# Minibinder variants against the RNA polymerase subunit RPAC2

The target was DNA-directed RNA polymerases I and III subunit RPAC2, from Endopterygota: MGALTELAGDEKNGDGSRTFVFNNEGHTLGNALKTIIARYPEVDFCGYTIPHPTEQKLHFRIQSHRERAIDLLKRGLEDLEALCDHTMNTFETEMNSFNATAVGSN

The starting design was a 91-residue minibinder: QSKREKRKEILEKLKENKDEPKAFKKTVKKALKELKKLMKANGDDDGDGDDDAGLSDAEKLKRYSPIVKDMDADDPFARYIKMAYSFAENN

Backbone model:
């Protein structure tokens, strides 16, 4: 089955608040994703915990007043992928430019 | 310390860690794939639009720089991305 599930217990509070559980993920995903989603204007709270560090499970919570939490998670991951792409493209371009200006040094 | 010497140091660190963003992108893509599975299992519609479609590199830099600035620096990916954006901004 999938490596991503939802914790039960929030259904009575609408679909704007959920805790997602990522298997085999940690602070690297949690930090980056939380930083992106927390900045969305419709998000009231975004944070994560790793309740049992030896189990490598990331509990990721989103609370929103306007959007479904699952849609915000999707948007956050899409934005994070775009950030990764931009970072790699930017570095490649700047590295090539920097090396080109250094050619010919003794 | 000259500007060029500092930029060279940053570049060498980025080269040493060039696999960090590649590995992290794979993590993000896997998470998106798993999320789509979860949405299907729930009966959810996943047809949302993409907000940054068609953005130029300058527009992306403006959009992403504040996010990069806010990231916690104790994480290897965050350190890499902060160095990369610093390098690009100081060209």
């Amino acid at each position: 089955m999938g490596a991503l599930t939802e914790l039960a217990g929030d259904e009575k509070n609408g679909d704007g608040s959920r805790t997602f559980v990522f298997n085999n993920e940690g602070h690297t995903l949690g930090n980056a994703l939380k930083t992106i989603i927390a900045r969305y204007p419709e998000v009231d709270f975004c944070g994560y915990t790793i309740p049992h560090p030896t189990e490598q499970k990331l509990h990721f919570r989103i609370q929103s007043h306007r959007e479904r939490a699952i849609d915000l998670l999707k948007r956050g991951l899409e934005d994070l992928e775009a950030l990764c792409d931009h970072t790699m493209n930017t570095f490649e371009t700047e590295m090539n430019s920097f090396n080109a200006t250094a050619v010919g040094s003794n | 310390q000259s500007k060029r010497e500092k930029r060279k140091e940053i570049l060498e660190k980025l080269k040493e860690n060039k696999d960090e963003p590649k590995a992290f992108k794979k993590t993000v893509k896997k998470a998106l794939k798993e999320l789509k599975k979860l949405m299907k299992a729930n009966g959810d519609d996943d047809g949302d639009g993409d907000d940054d479609a068609g953005l130029s590199d300058a527009e992306k830099l403006k959009r992403y720089s504040p996010i990069v600035k806010d990231m916690d620096a104790d994480d290897p990916f965050a350190r890499y991305i902060k160095m990369a954006y610093s390098f690009a901004e100081n060209n």

The site was largely helical. Binder helix 1 ran along target residues I70 to A102 and reached strand residues including L4 and F20. Helices 2 and 3 and their connecting loop covered target T28 to R39 and the surface around L83, H86 and T87. All structures and binding effects described here were predicted by a model, and none is an experimental finding.

## 1. L14N

Binder L14, in helix 1, rested against target F91. Its mutation to asparagine was predicted to destabilize the complex, leaving the starting design as the incumbent, the best so far. N14 still reached F91, but a polar amide probably suited the aromatic ring less well than leucine.

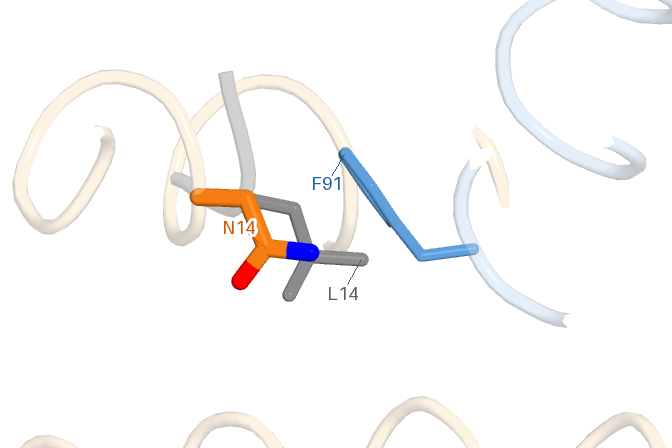
L14N beside target F91, with the old side chain gray, the new one orange and the target residue blue. The close-ups each come from a single predicted structure, whose polar contacts are dashed; the text goes by what most predictions agree on, which may be fewer bonds.

## 2. F24M/D75T

F24 in helix 1 contacted target T28, L29, A32, L80 and C84, while loop residue D75 touched T28. The pair was computed to be favorable and was carried forward. M24 retained all those partners except A32, and T75 added target H27. Flexible methionine may have fitted better, or threonine may have avoided burying a charge; neither was tested alone.

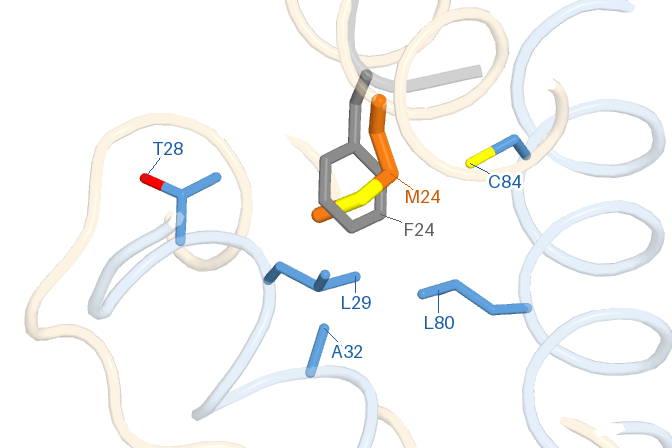
F24M among target T28, L29, A32, L80 and C84.

## 3. L32N

L32 in helix 1 lay against target L77 and E78. Asparagine was predicted to be tolerated, and the incumbent stayed. N32 only grazed target K74 and L77, suggesting that the leucine's packing had contributed little.

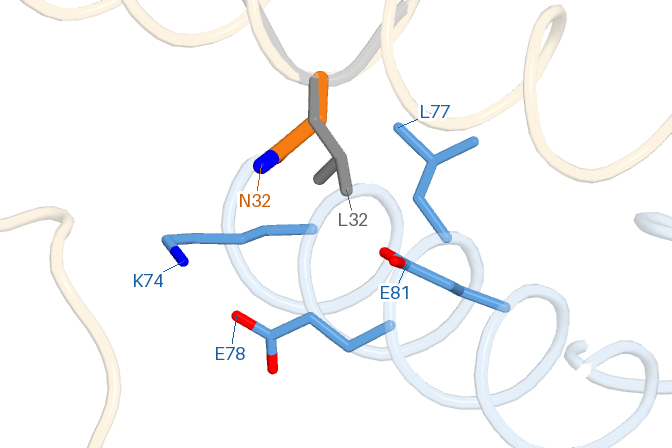
L32N near target K74, L77, E78 and E81.

## 4. G49D/Y64F

Loop residue G49 skimmed target K74 and E78, and Y64 in helix 2 contacted A82, L83 and H86. The modelled interaction hardly changed, so neither mutation was kept. D49 found no lasting partner, whereas F64 preserved all three contacts, implying that the hydroxyl was dispensable.

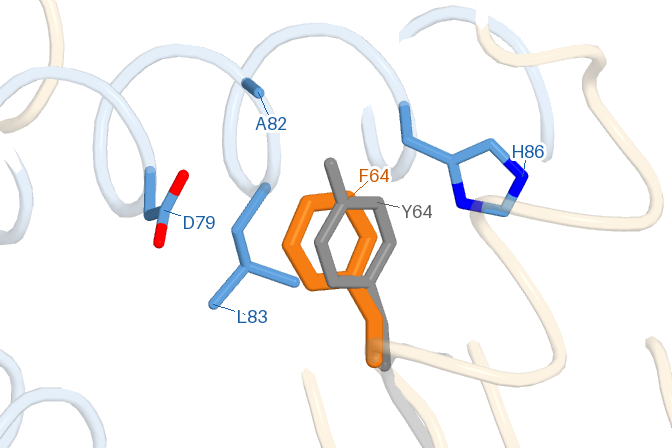
Y64F with target D79, A82, L83 and H86.

## 5. R4V/I67R

R4 in helix 1 touched target F98 and hydrogen-bonded to T101; I67 in helix 2 met target I36 and R39. This design underperformed the incumbent in silico and was dropped. V4 had no stable target contact, and binder Y64 and Y85 lost their packing against target H86. R67 kept its neighbors but brought positive charge close to target R39. Lost contacts, repulsion or both could have been responsible.

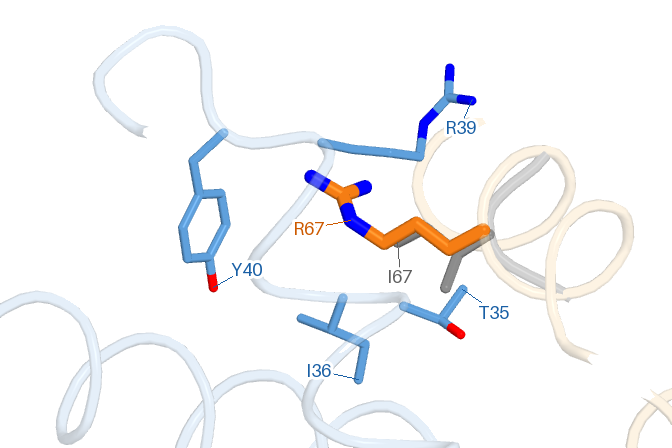
I67R beside target T35, I36, R39 and Y40.

## 6. E34A/I81A

E34 in helix 1 touched target A3 and hydrogen-bonded to its backbone, while I81 in helix 3 contacted target T87. With two alanines the modelled interaction got stronger, giving a new incumbent. A34 still touched A3, A81 scarcely reached T87, and binder V68 gained contact with target L83. Removing charge or bulk may have let the helices settle, although the contacts offered no clear explanation and singled out neither mutation.

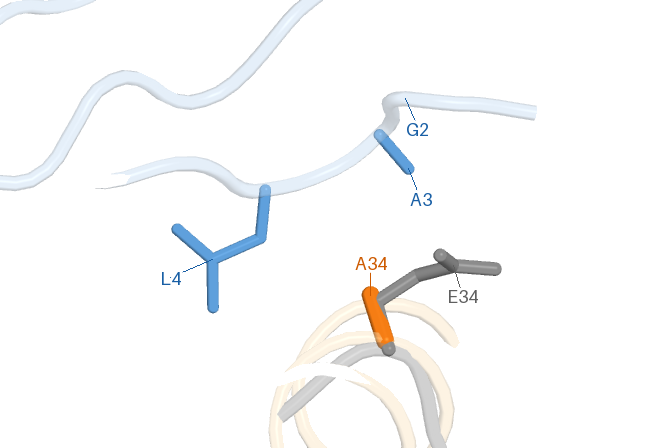
E34A next to target G2, A3 and L4.

## 7. K25R/Y85F

K25 in helix 1 lay against target E81 and C84 and formed a salt bridge with D85. Binder Y85, in helix 3, contacted target L83, H86, T87 and T90, with hydrogen bonds to H86 and T87. The mutations were predicted to be damaging and were discarded. R25 kept the salt bridge but lost E81; F85 lost T90 and both hydrogen bonds. The missing hydroxyl was a plausible cause, though arginine may have contributed.

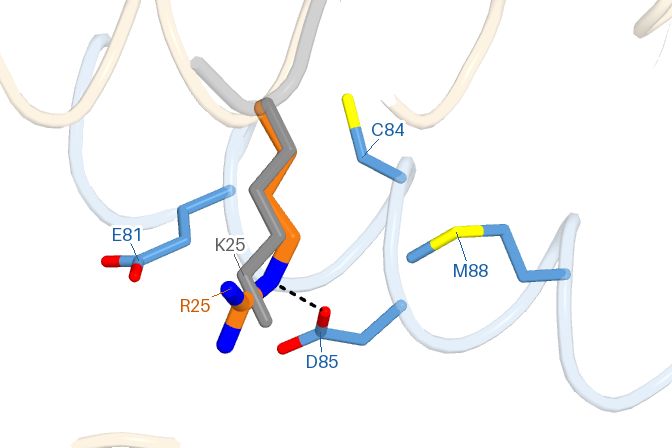
K25R with target E81, C84, D85 and M88.

## 8. A84L

A84 in helix 3 made only glancing contact with target T87 and T90. Leucine was predicted to stabilize the complex and joined the incumbent. L84 packed against both threonines and target F91, probably filling space that alanine had left open.

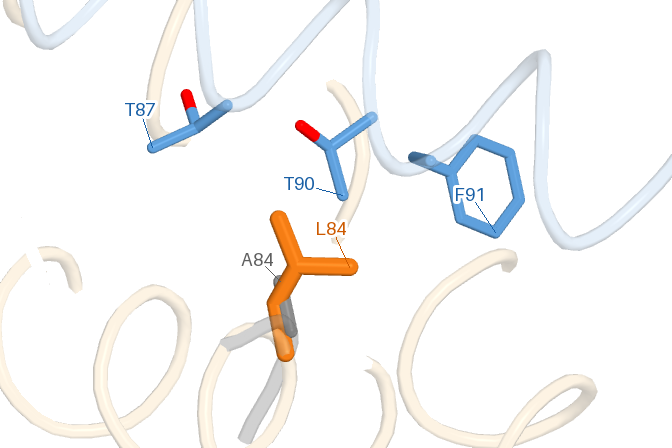
A84L facing target T87, T90 and F91.

## 9. D52T

Loop residue D52 brushed target A82. Threonine was computed to be neutral and was not adopted. T52 made no persistent target contact, consistent with a peripheral position.

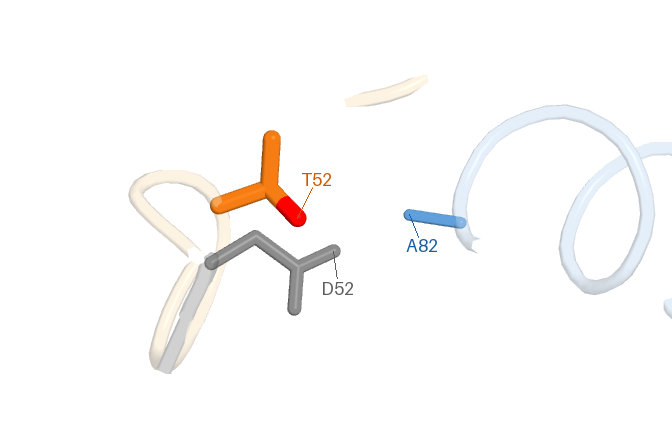
D52T near target A82.

## 10. A34L/A73S

Binder A34 touched target A3, and loop residue A73 met target N31 through packing and a backbone hydrogen bond. The design performed about as well in silico as the incumbent, which remained. L34 gained no partners, while S73 lost its hold on N31. Both positions were probably permissive, unless opposing effects cancelled.

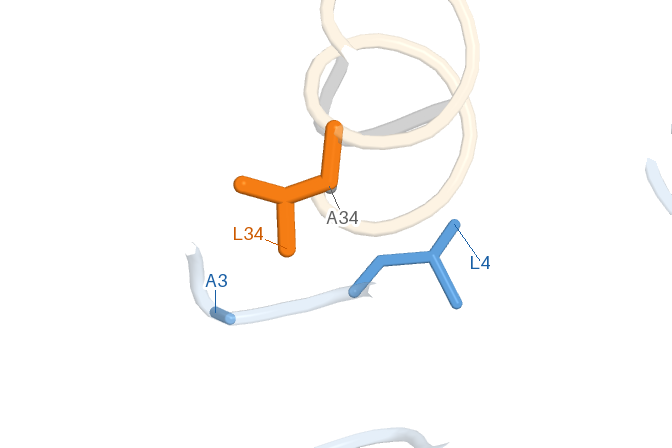
A34L beside target A3 and L4.

## 11. D46E/A73T

In the binder's loops, D46 grazed target K74 and A73 engaged target N31. The mutations were predicted to be tolerated but were not retained. E46 just reached target D71, and T73 kept N31 while adding H27. The loss of binder D72's hydrogen bond to N31 may have offset that addition.

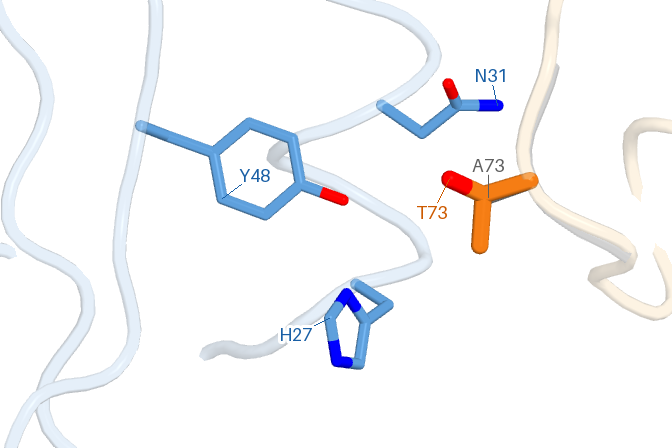
A73T with target H27, N31 and Y48.

## 12. R4Y

Binder R4 rested on target F98 and hydrogen-bonded to its backbone and to T101. Tyrosine left the modelled interaction about the same, so arginine stayed. Y4 kept the F98 packing without either bond, suggesting that a large side chain against this ring sufficed.

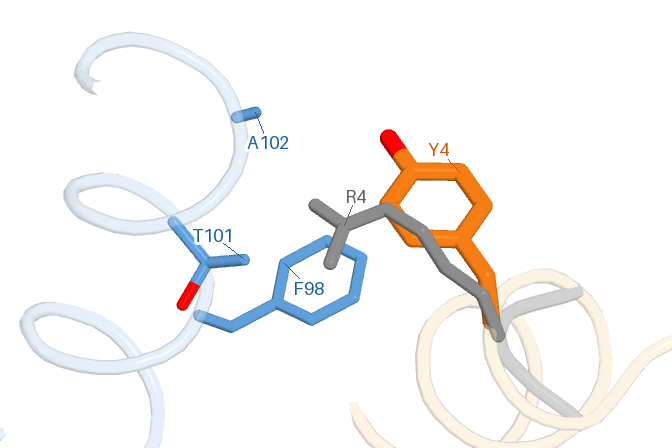
R4Y near target F98, T101 and A102.

## 13. L84I

Binder L84 sat against target T87, T90 and F91. Isoleucine was computed to be neither favorable nor unfavorable, and leucine was retained. I84 reached the same three residues, so hydrophobic bulk seemed to matter more than branching.

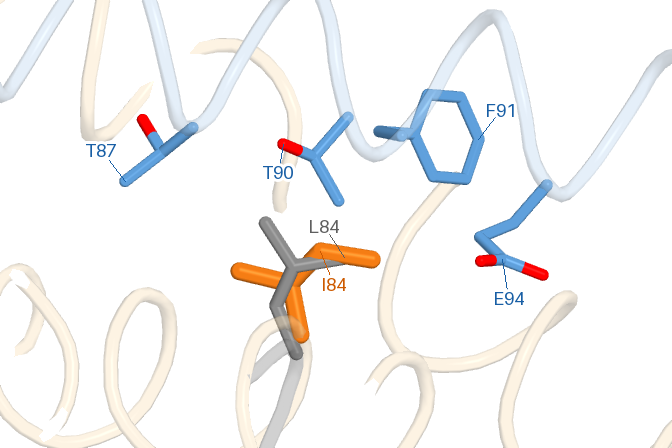
L84I among target T87, T90, F91 and E94.

## 14. A34S/Y64F

Binder A34 contacted target A3, and binder Y64 covered target A82, L83 and H86. Predicted stability was essentially unchanged, and the incumbent stood. S34 lightly touched A3 and L4, while F64 again kept the tyrosine's partners, presumably because the ring supplied the packing.

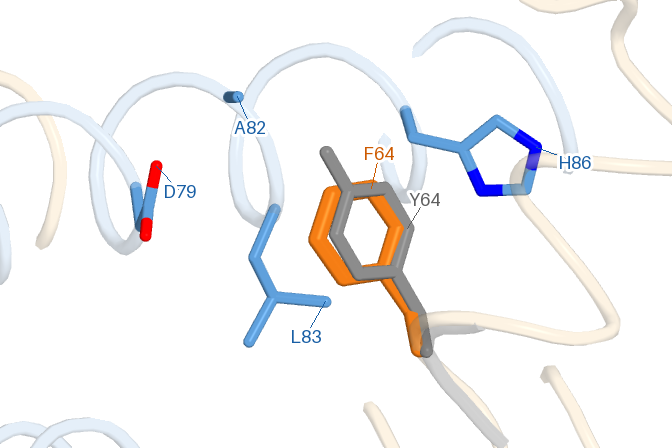
Y64F against target D79, A82, L83 and H86.

## 15. K15L/L35F

In helix 1, K15 touched target F91 and M95, while L35 nestled among target L4, I70, L73 and K74. In silico the pair roughly matched the incumbent and was not carried forward. L15 kept only F91, and F35 retained all the leucine's neighbors. That patch apparently accommodated a ring without needing one.

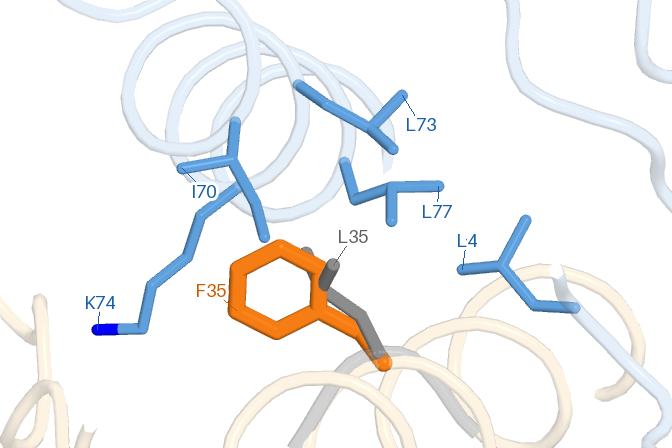
L35F among target L4, I70, L73, K74 and L77.

## 16. L38V/A73R

L38 in helix 1 contacted target L4, E6, F20 and I70, and binder A73 met target N31. The pair was predicted to be tolerated, leaving the incumbent in place. The shorter V38 lost F20 and I70, whereas R73 added packing and a hydrogen bond to target H27. These changes may have balanced, or each may have mattered little.

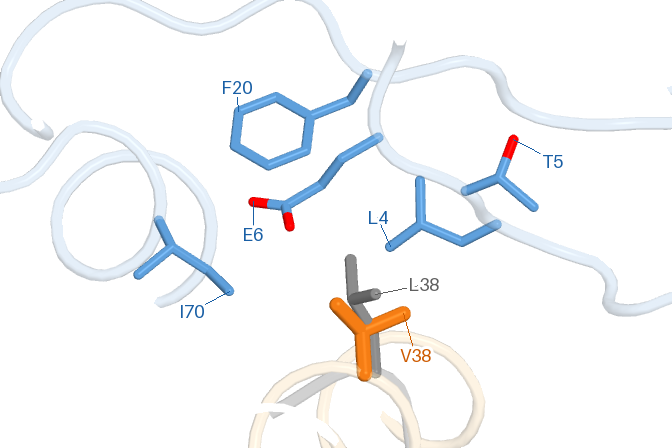
L38V with target L4, T5, E6, F20 and I70.

## Final design and target preferences

Design 8, carrying F24M/E34A/D75T/I81A/A84L, was best overall and far outperformed the starting design in silico: QSKREKRKEILEKLKENKDEPKAMKKTVKKALKALKKLMKANGDDDGDGDDDAGLSDAEKLKRYSPIVKDMDADTPFARYAKMLYSFAENN

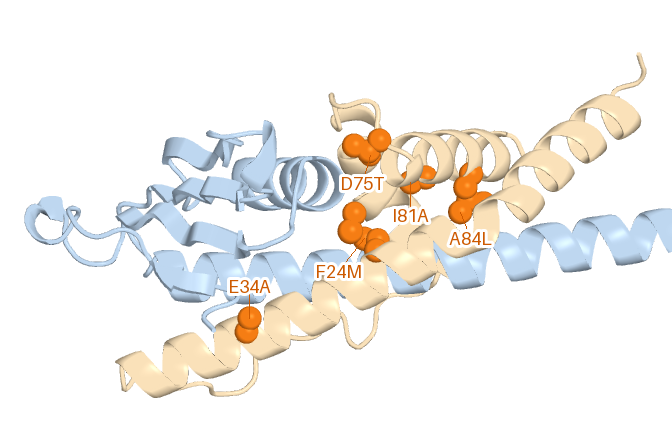
The final complex, with the target pale blue, the binder pale orange and side chains differing from the start as orange spheres.

The predictions favored a nonpolar face on binder helix 1, with L14 against target F91, M24 between target L29 and L80, and L35 near target I70. On helix 3 they favored leucine or isoleucine at position 84, the only site where a single mutation gave a predicted gain. M24 with T75, and A34 with A81, were supported only as pairs. Binder position 64 accepted tyrosine or phenylalanine, position 4 arginine or tyrosine, and position 34 several uncharged residues, while loop position 73 was permissive.

Among polar contacts, the predictions favored keeping binder K25 opposite target D85 together with the Y85 hydroxyl near target H86. They argued against asparagine at binder position 14, against K25R/Y85F, and against shortening residue 4 while placing arginine beside target R39.